The target is a DUF2203 family protein from the Nitrospinae/Tectomicrobia group.

Target sequence, possibly one domain of the protein: MSKKYFTVEEANRLLPEIIPILRRLMRLHRSISTIAPREVKRLARSRAQNGGSAQGNRYLHDYRQFRSWLLRLQEMGVLLKDVEQGLIDFPHLREGREVYLCWQLGEKGITYWHEIHAGYAGRQPL

Starting nanobody, numbered sequentially like the target: EVQLVESGGGVVQPGGSLRLSCVASRITSSTSAMAWYRQTPGNQRDWLATIQYYIPPLYADSVKGRFTVSRDNAKNTVYLQMNSLRPEDTALYYCRDQNHGYWGQGTLVTVSS

In silico complex, binder last:
Amino acid sequence: MSKKYFTVEEANRLLPEIIPILRRLMRLHRSISTIAPREVKRLARSRAQNGGSAQGNRYLHDYRQFRSWLLRLQEMGVLLKDVEQGLIDFPHLREGREVYLCWQLGEKGITYWHEIHAGYAGRQPL
Amino acid sequence: EVQLVESGGGVVQPGGSLRLSCVASRITSSTSAMAWYRQTPGNQRDWLATIQYYIPPLYADSVKGRFTVSRDNAKNTVYLQMNSLRPEDTALYYCRDQNHGYWGQGTLVTVSS
């Protein structure tokens, strides 16, 4: 796939579409994480029982949904950087070199960038 | 307060291997981007590798093909597998939480002939 680079304006225009996708990913991630510890605990306690299969089916369903929404985000060219914190990056060209525009759920718009290896903690104002 | 603790450093001959570990004392986010850096005396910390959630890891050219970063979220641990070590890899190695900016205290790697 060709790499897409975003202007700040293009990235801001996508935020309304991204936000509901990101919220779904966050919800699904929480569900997947909760089911896994319970399943392990249930298996240790009830060896011959089928009690874990209903939770196993929910886990698989939620995981498939998570992968589907993640694919949708990736097809838009958006990078999910931290699903628990709602953090995404957009590839961007700054003076001819690749950087990331950085946005966290709750921020009004795109106002930060960082080097591709630096992450959120290395954010600089546009 | 989160603490990052590196371990696995030591003395090794050229061509040898070491695996470094970085354990977080408290989870800030299991999906946070984590990175390895190293520092030689008199120089700034050099970025080596970053492991990210759902994106392939990134490597500095100087270590690409020799170093591999990985993570085990169940143990809150990030690893740096270092192969084909050279004397110029001698340094203090740090892990960093790239989302929050926390640094570890470092673990010393010495590669000597």
């Amino acid at each position: 796939m060709s790499k897409k680079y975003f202007t700040v304006e293009e990235a801001n225009r996508l935020l309304p579409e991204i936000i509901p996708i990101l919220r779904r990913l966050m919800r699904l991630h929480r569900s997947i994480s909760t089911i896994a510890p319970r399943e392990v605990k249930r298996l240790a306690r009830s060896r011959a029982q089928n009690g874990g299969s209903a939770q196993g089916n929910r886990y698989l369903h939620d995981y498939r949904q998570f992968r589907s929404w993640l694919l949708r985000l990736q097809e838009m060219g958006v990078l999910l950087k931290d699903v628990e914190q709602g953090l995404i990056d957009f590839p961007h060209l700054r003076e001819g070199r690749e950087v990331y525009l950085c946005w966290q759920l709750g921020e009004k718009g795109i106002t930060y960038w960082h080097e591709i290896h630096a992450g959120y903690a290395g954010r600089q104002p546009l | 307060e989160v603490q990052l603790v590196e371990s696995g450093g030591g003395v090794v001959q050229p061509g040898g291997s070491l695996r470094l570990s970085c354990v977080a004392s408290r989870i800030t986010s299991s999906t946070s981007a984590m990175a390895w850096y190293r520092q030689t005396p008199g120089n700034q910390r050099d970025w080596l590798a970053t492991i990210q959630y759902y994106i392939p890891p990134l490597y500095a050219d100087s270590v690409k093909g020799r170093f591999t970063v990985s993570r085990d979220n169940a143990k809150n641990t990030v690893y740096l597998q270092m192969n084909s070590l050279r004397p110029e890899d001698t340094a203090l190695y740090y892990c960093r939480d790239q989302n929050h900016g926390y640094w570890g205290q470092g673990t010393l790697v010495t590669v000597s002939s």

All structures and effects described here come from computed predictions, and none is measured.

## Candidate 1

What does Thr28→Asp/Gln52→Gly/Tyr53→Val do to the starting nanobody? It is predicted to diminish binding sharply. Thr28 in CDR1 and Tyr53 in CDR2 have no lasting hold on the target, but Gln52 hydrogen-bonds to target Lys81 and rests against it, which glycine has no side chain to do. The candidate cannot be placed reliably, and no single substitution can be blamed. The starting design remains the current lead.

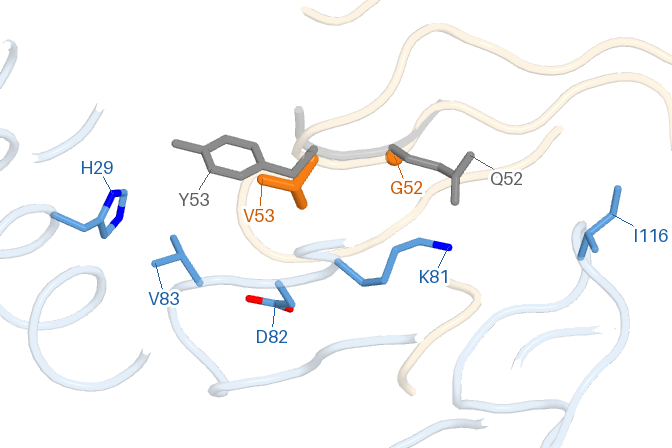
Tyr53→Val and Gln52→Gly overlaid on the earlier pose near target Lys81, Asp82 and Val83, with old side chains gray, new ones orange and target residues blue. Dashes in these pictures mark polar contacts in a single prediction; the text counts only contacts that most of the models share.

## Candidate 2

How does Asn99→Val fare in CDR3? Predicted binding is greatly diminished. Asn99 hydrogen-bonds to target Asp82, whereas valine has no polar group to offer the carboxylate. With no dependable pose emerging, this version of the nanobody may rely on that bond, and Asn99 stays.

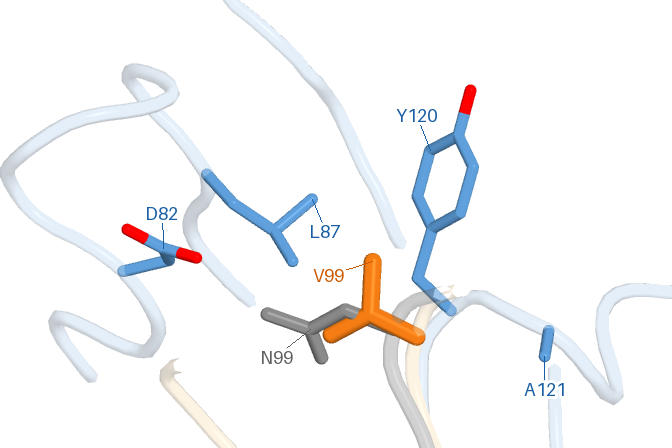
Asn99→Val overlaid on the earlier pose, with target Asp82, Leu87 and Tyr120.

## Candidate 3

What happens with Tyr53→Trp in CDR2? It is predicted to diminish binding. Tyr53 makes no consistent contact with the target, and the tryptophan version has an uncertain pose, so the contacts do not explain the loss. The larger ring might disturb the loop around it. Tyrosine is kept.

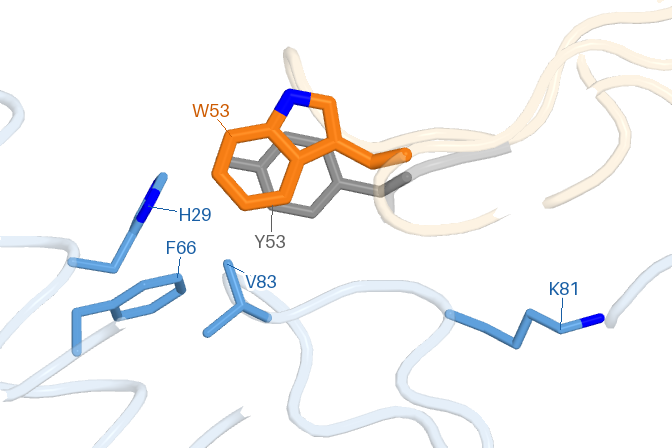
Tyr53→Trp beside target His29, Phe66, Lys81 and Val83.

## Candidate 4

What is the effect of Ser30→Lys/Thr31→Ile/Tyr54→Asp? The set is predicted to diminish binding severely. In CDR1 of the current lead, Ser30 hydrogen-bonds to target Glu84, while Thr31 bonds to target Asp82 and nestles against Val83. In CDR2, Tyr54 lies against target Phe66, Leu70 and Leu80. The candidate gives up small hydroxyl side chains and an aromatic ring together, finds no convincing pose, and is dropped.

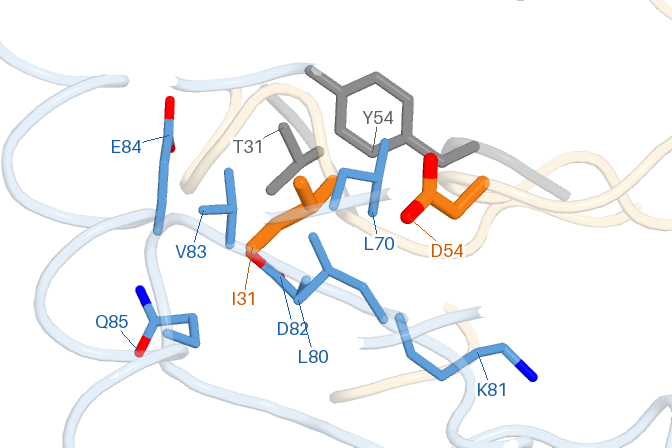
Thr31→Ile and Tyr54→Asp overlaid on the earlier pose, with target Leu70, Leu80, Asp82 and Glu84.

## Candidate 5

And Tyr54→Asp by itself? This too is predicted to diminish binding heavily, again without a trustworthy pose. Target Phe66, Leu70 and Leu80 form a hydrophobic patch that suits a broad ring. Aspartate probably covers too little of it and brings a charge that is costly to bury. This substitution could account for the previous result, though it says nothing about the CDR1 changes. Tyr54 stays.

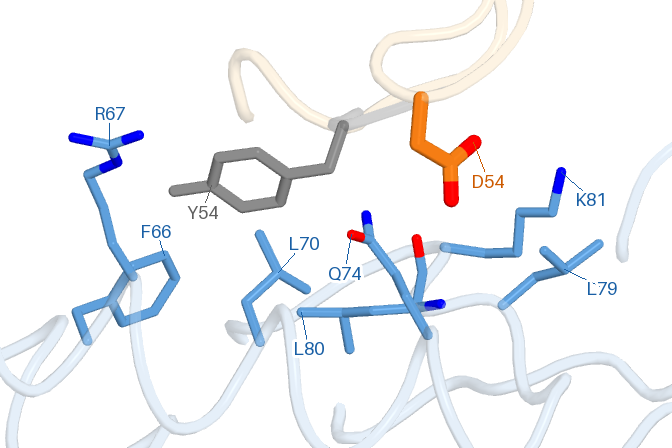
Tyr54→Asp with target Phe66, Leu70 and Leu80.

## Candidate 6

Where does Gln98→Leu in CDR3 leave the design? Binding is predicted to diminish markedly. The Gln98 side chain hydrogen-bonds to the backbone of target His117 and Ala118, while its own backbone pairs with target Tyr120 and Ala121. Leucine is similar in size but lacks the amide. The pose becomes uncertain, suggesting that the amide helps anchor CDR3 on this target loop, and glutamine is retained.

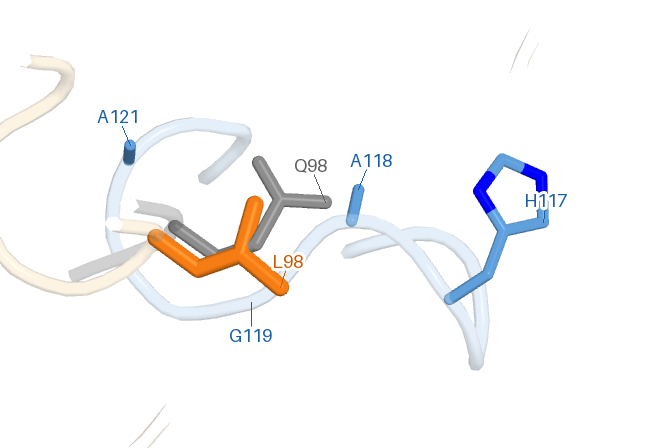
Gln98→Leu next to target His117, Ala118, Gly119 and Ala121.

## Candidate 7

What comes of Ser29→Arg in CDR1? It is predicted to boost binding. Ser29 hydrogen-bonds to target Asp82 and Glu84, yet arginine only grazes Glu84. The loop's contacts shift: binder Thr31 lets go of target Asp82 and Val83, while binder Ser32 settles against Asp82 and bonds to it and to the backbone of target Lys81. The gain may come from this rearrangement or from a positive charge near an acidic surface. This candidate becomes the current lead.

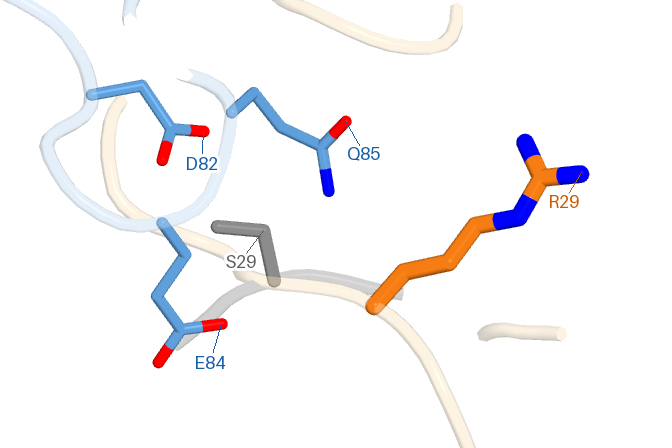
Ser29→Arg with target Asp82, Glu84 and Gln85.

## Candidate 8

How does the Arg29 design respond to Gly101→Arg in CDR3? Its predicted binding is strongly diminished. Gly101 only brushes target Ala121, and the arginine version has no reliable placement. So faint a contact explains little, but the site may lack room for a long side chain, or the loop may need glycine's flexibility. Glycine remains.

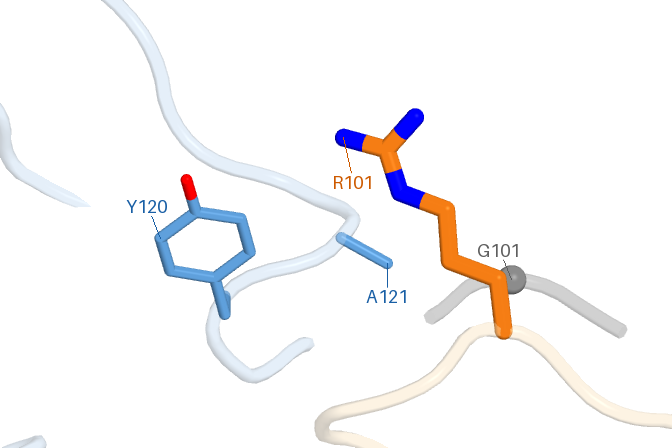
Gly101→Arg near target Tyr120 and Ala121.

## Candidate 9

What about Arg96→Leu, at the base of CDR3? It is predicted to diminish binding by a wide margin. Arg96 makes only glancing contact with target Ala121, and with leucine the complex is poorly defined. Direct contacts do not account for this. The arginine may support the loop's shape or supply useful charge, and it is kept.

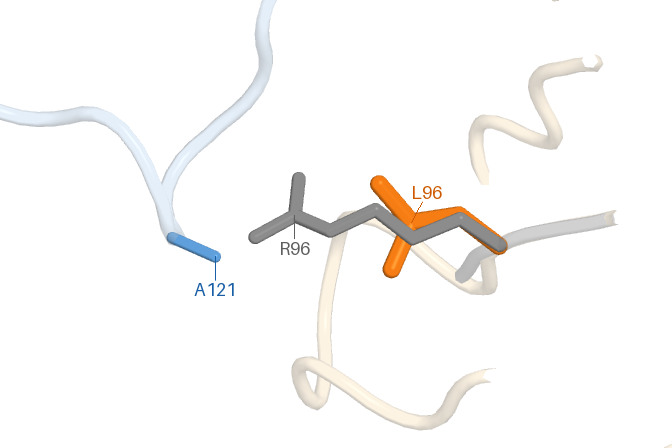
Arg96→Leu overlaid on the earlier pose, beside target Ala121.

## Candidate 10

What follows from Ser30→Arg/Gln52→Ser/Ile55→Asn? Together they are predicted to diminish binding. Ser30 bonds to target Asp82 and rests on Glu84, whereas Arg30 merely skims target Ser33. In CDR2, Ser52 loses the glutamine's bond to target Lys81, and Asn55 trades isoleucine's contact with Lys81 for a bond to the backbone of target Leu80.

Elsewhere, binder Thr31 engages target Asp82 and Glu84, binder Arg96 bonds to the backbone of target Ala118, and binder Ser32 loses its hold. The losses apparently outweigh the gains, and none of the substitutions is carried forward.

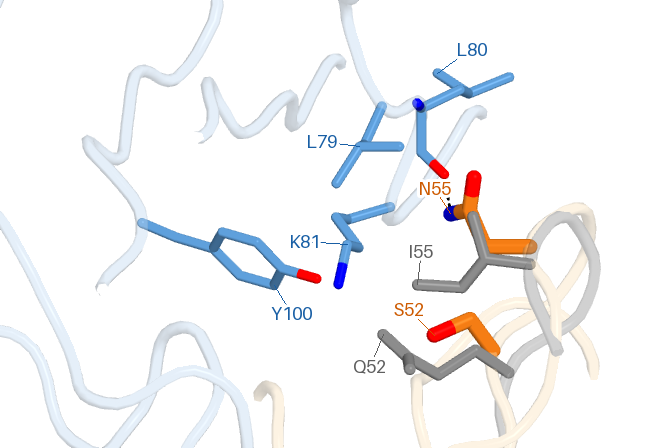
Ile55→Asn and Gln52→Ser with target Leu79, Leu80 and Lys81.

## Candidate 11

How does Ile55→Gln in CDR2 compare? A boost in binding is predicted. Isoleucine simply leans on target Lys81. Glutamine keeps that contact, adds one with target Leu79 and hydrogen-bonds to the backbone of Leu80. Its length and amide tip seem suited to lying along this strand while bonding to its edge.

Meanwhile, binder Thr31 bonds to target Asp82 again and meets Glu84, as binder Ser32 gives up part of its grip. The current lead now carries Arg29 and Gln55.

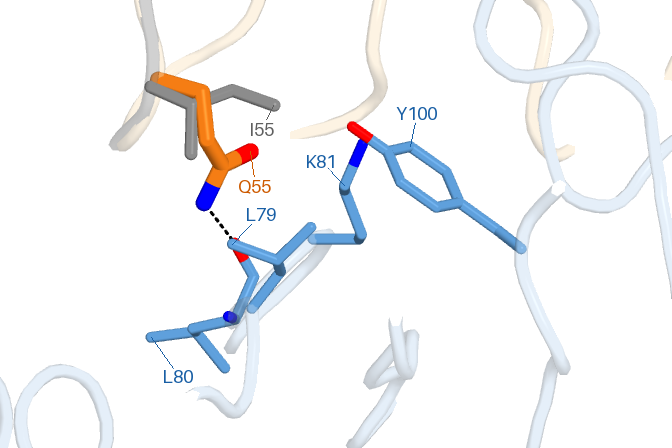
Ile55→Gln with target Leu79, Leu80 and Lys81.

## Candidate 12

What does Leu58→Gln do, further along CDR2? It is predicted to diminish binding substantially. Leu58 sits against target Ile116 and His117, while glutamine makes only fleeting contact with target Tyr100 and Ile116. A branched, nonpolar side chain appears to fit this surface better than a flexible, polar one, so Leu58 is preserved.

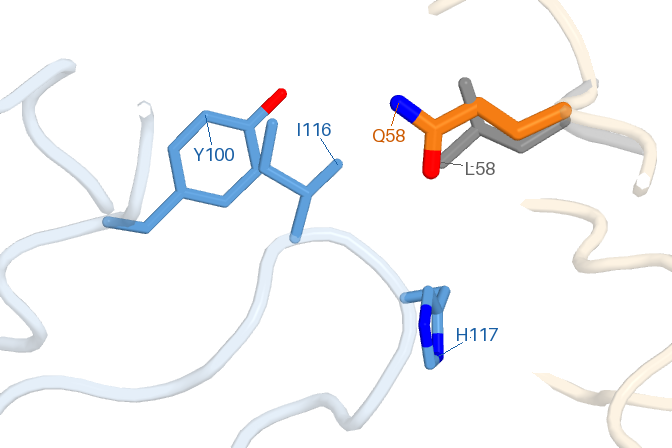
Leu58→Gln near target Tyr100, Ile116 and His117.

## Candidate 13

How does Asn99→Val behave with Arg29 and Gln55 in place? This time it is predicted to leave binding about the same. Asn99 bonds to target Asp82 and touches Tyr120, whereas valine fits against target Asp82 and Leu87, apparently making up for the lost bond with nonpolar contact. The contrast with the starting design shows how much a substitution can depend on the rest of the binder. The current lead keeps Asn99.

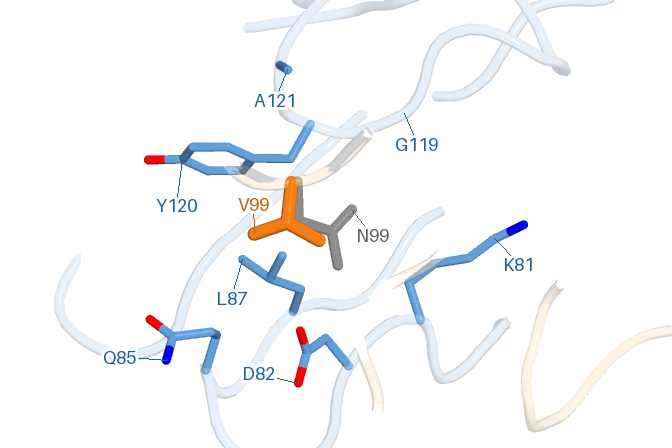
Asn99→Val with target Asp82, Leu87 and Tyr120.

## Candidate 14

What difference does Ala33→Pro make in CDR1? Predicted binding is essentially unchanged. Alanine has no persistent target contact, and proline just reaches target Lys81, while binder Asn99 gains a bond to the backbone of target Tyr120. The loop seems to tolerate proline's rigid ring, but the substitution is not adopted here.

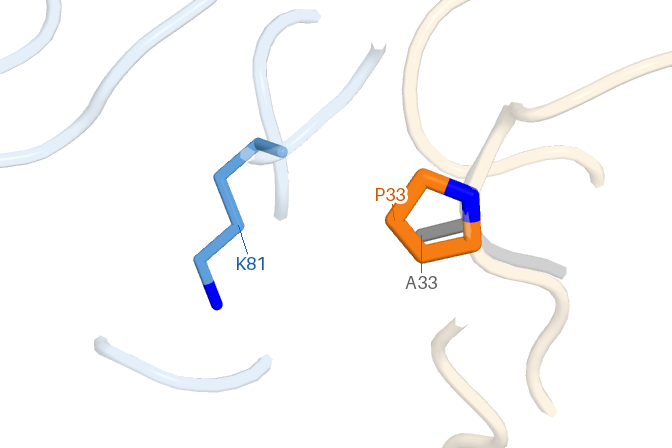
Ala33→Pro beside target Lys81.

## Candidate 15

What results from combining Arg29→Ser/Ala33→Pro/Asn99→Val? The combination is predicted to boost binding. Where arginine hardly meets target Glu84, the restored Ser29 bonds to Asp82 and Glu84 and rests against Gln85. Pro33 lightly touches target Lys81, and Val99 exchanges the bond to target Asp82 for close contact with Asp82 and Leu87. Binder Arg96 gains a bond to the backbone of target Ala118, although binder Thr50 and Leu58 release target His117 and binder Gln98 no longer rests on Ala118.

Pro33 and Val99 are each neutral alone, so the gain could reflect the serine, cooperation among the substitutions, or both. This becomes the current lead, with Gln55 retained.

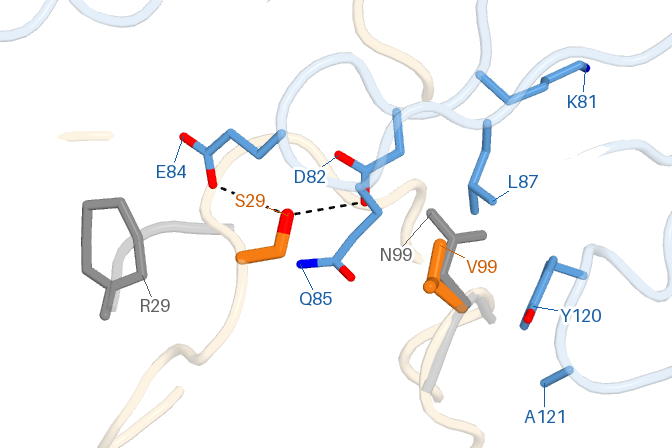
Asn99→Val and Arg29→Ser with target Asp82, Glu84, Gln85 and Leu87.

## Candidate 16

How does Tyr54→His play out in CDR2? It is predicted to diminish binding drastically. Tyr54 covers target Phe66, Leu70, Leu80 and Val83. With histidine, the nanobody takes a different pose, and the new ring lies against target His29. As with aspartate, a smaller, more polar side chain seems unable to hold the hydrophobic patch. Tyrosine stays.

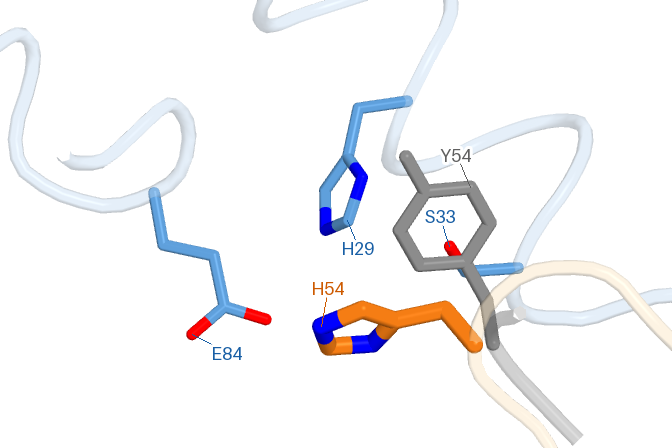
Tyr54→His with the old binder overlaid on the new pose, near target His29, Ser33 and Glu84.

## Candidate 17

What is the outcome of Ser29→Pro/Thr31→Ile/Tyr54→Phe? Binding is predicted to diminish. The CDR1 hydroxyls that bond around target Asp82 and Glu84 are gone, and the nanobody adopts another pose. Pro29 lies against target Leu71 and Gln74, with a backbone bond to Arg67, and Ile31 meets target Tyr63, Phe66 and Leu70. Phe54 keeps contact with target Phe66 but otherwise moves to His29, Ile32 and Tyr63.

The more hydrophobic loops may prefer this other surface, though phenylalanine's own effect cannot be separated out. The current lead stands.

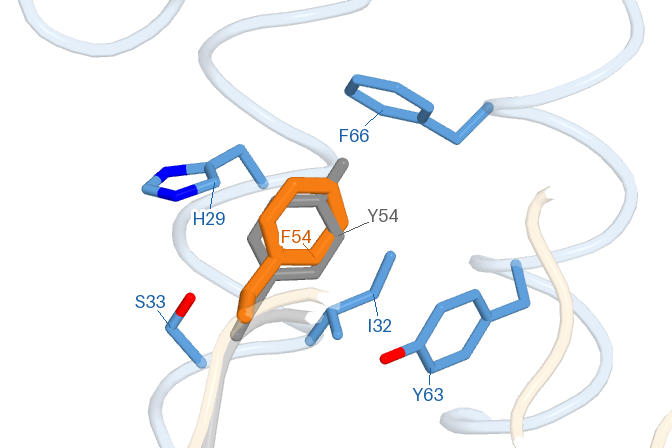
Tyr54→Phe with the old binder overlaid on the new pose, near target His29, Ile32, Tyr63 and Phe66.

## Candidate 18

What does Thr31→Ser/Gln55→Gly/Gln98→Leu bring? It is predicted to diminish binding steeply, and no credible pose emerges. Serine keeps a hydroxyl but lacks the methyl of Thr31, which fits against target Val83 and Glu84. Glycine removes the side chain that bonds to target Leu80 and Lys81, and leucine removes the amide that bonds to the backbone of target His117. Gln98→Leu is damaging alone in the starting design and may be again, but the shares are unknown. The set is discarded.

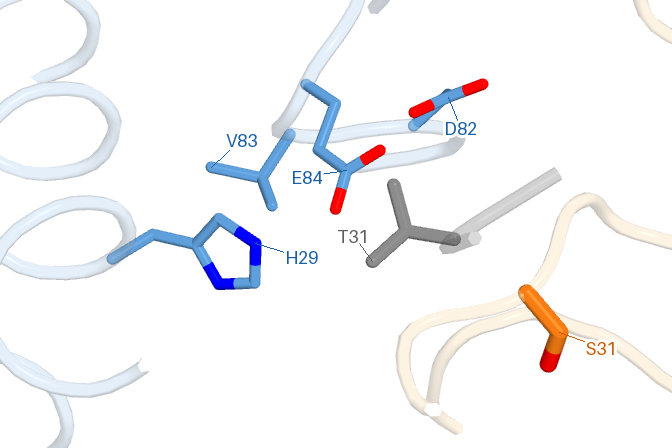
Thr31→Ser overlaid on the earlier pose, with target Asp82, Val83 and Glu84.

## What does this target want from a binder?

The best design overall is candidate 15, which differs from the start by Ala33→Pro/Ile55→Gln/Asn99→Val. It has a confidently modelled interface and is predicted to bind far better than the starting nanobody.

Its sequence: EVQLVESGGGVVQPGGSLRLSCVASRITSSTSPMAWYRQTPGNQRDWLATIQYYQPPLYADSVKGRFTVSRDNAKNTVYLQMNSLRPEDTALYYCRDQVHGYWGQGTLVTVSS

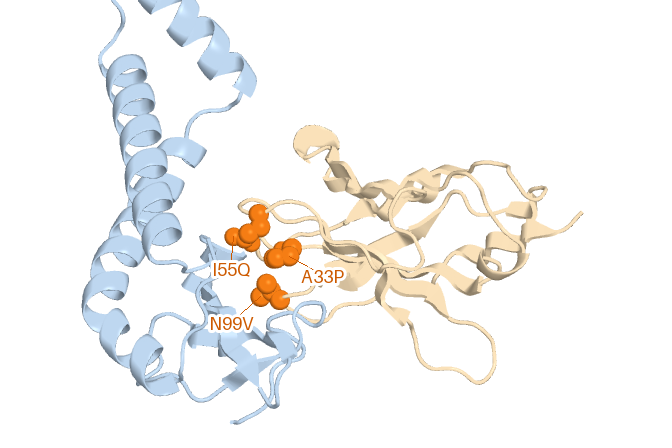
The whole final complex, with the target pale blue, the binder pale orange and the side chains that differ from the start as orange spheres.

In CDR1, the predictions favor small hydroxyl side chains at positions 29 to 32, facing target Asp82 and Glu84, although arginine at 29 also helps in the starting background. In CDR2, they favor Tyr54 on the hydrophobic patch of target Phe66, Leu70, Leu80 and Val83, with Gln52 and Gln55 bonding to the strand around target Lys81. Binder Leu58 is best left nonpolar near target Ile116, and framework Trp47 rests on target His117.

In CDR3, they favor Arg96 and Gln98, whose polar side chains bond to the backbone of the target loop at His117 and Ala118. Valine at 99 can sit against target Asp82 and Leu87, but only in a suitable background.

The predictions argue against small polar or charged residues at binder position 54, leucine at 96 or 98, glutamine at 58, and extra bulk at 53 or 101. Positions that scarcely touch the target can still matter, and a substitution judged in one design deserves another look once the rest has changed.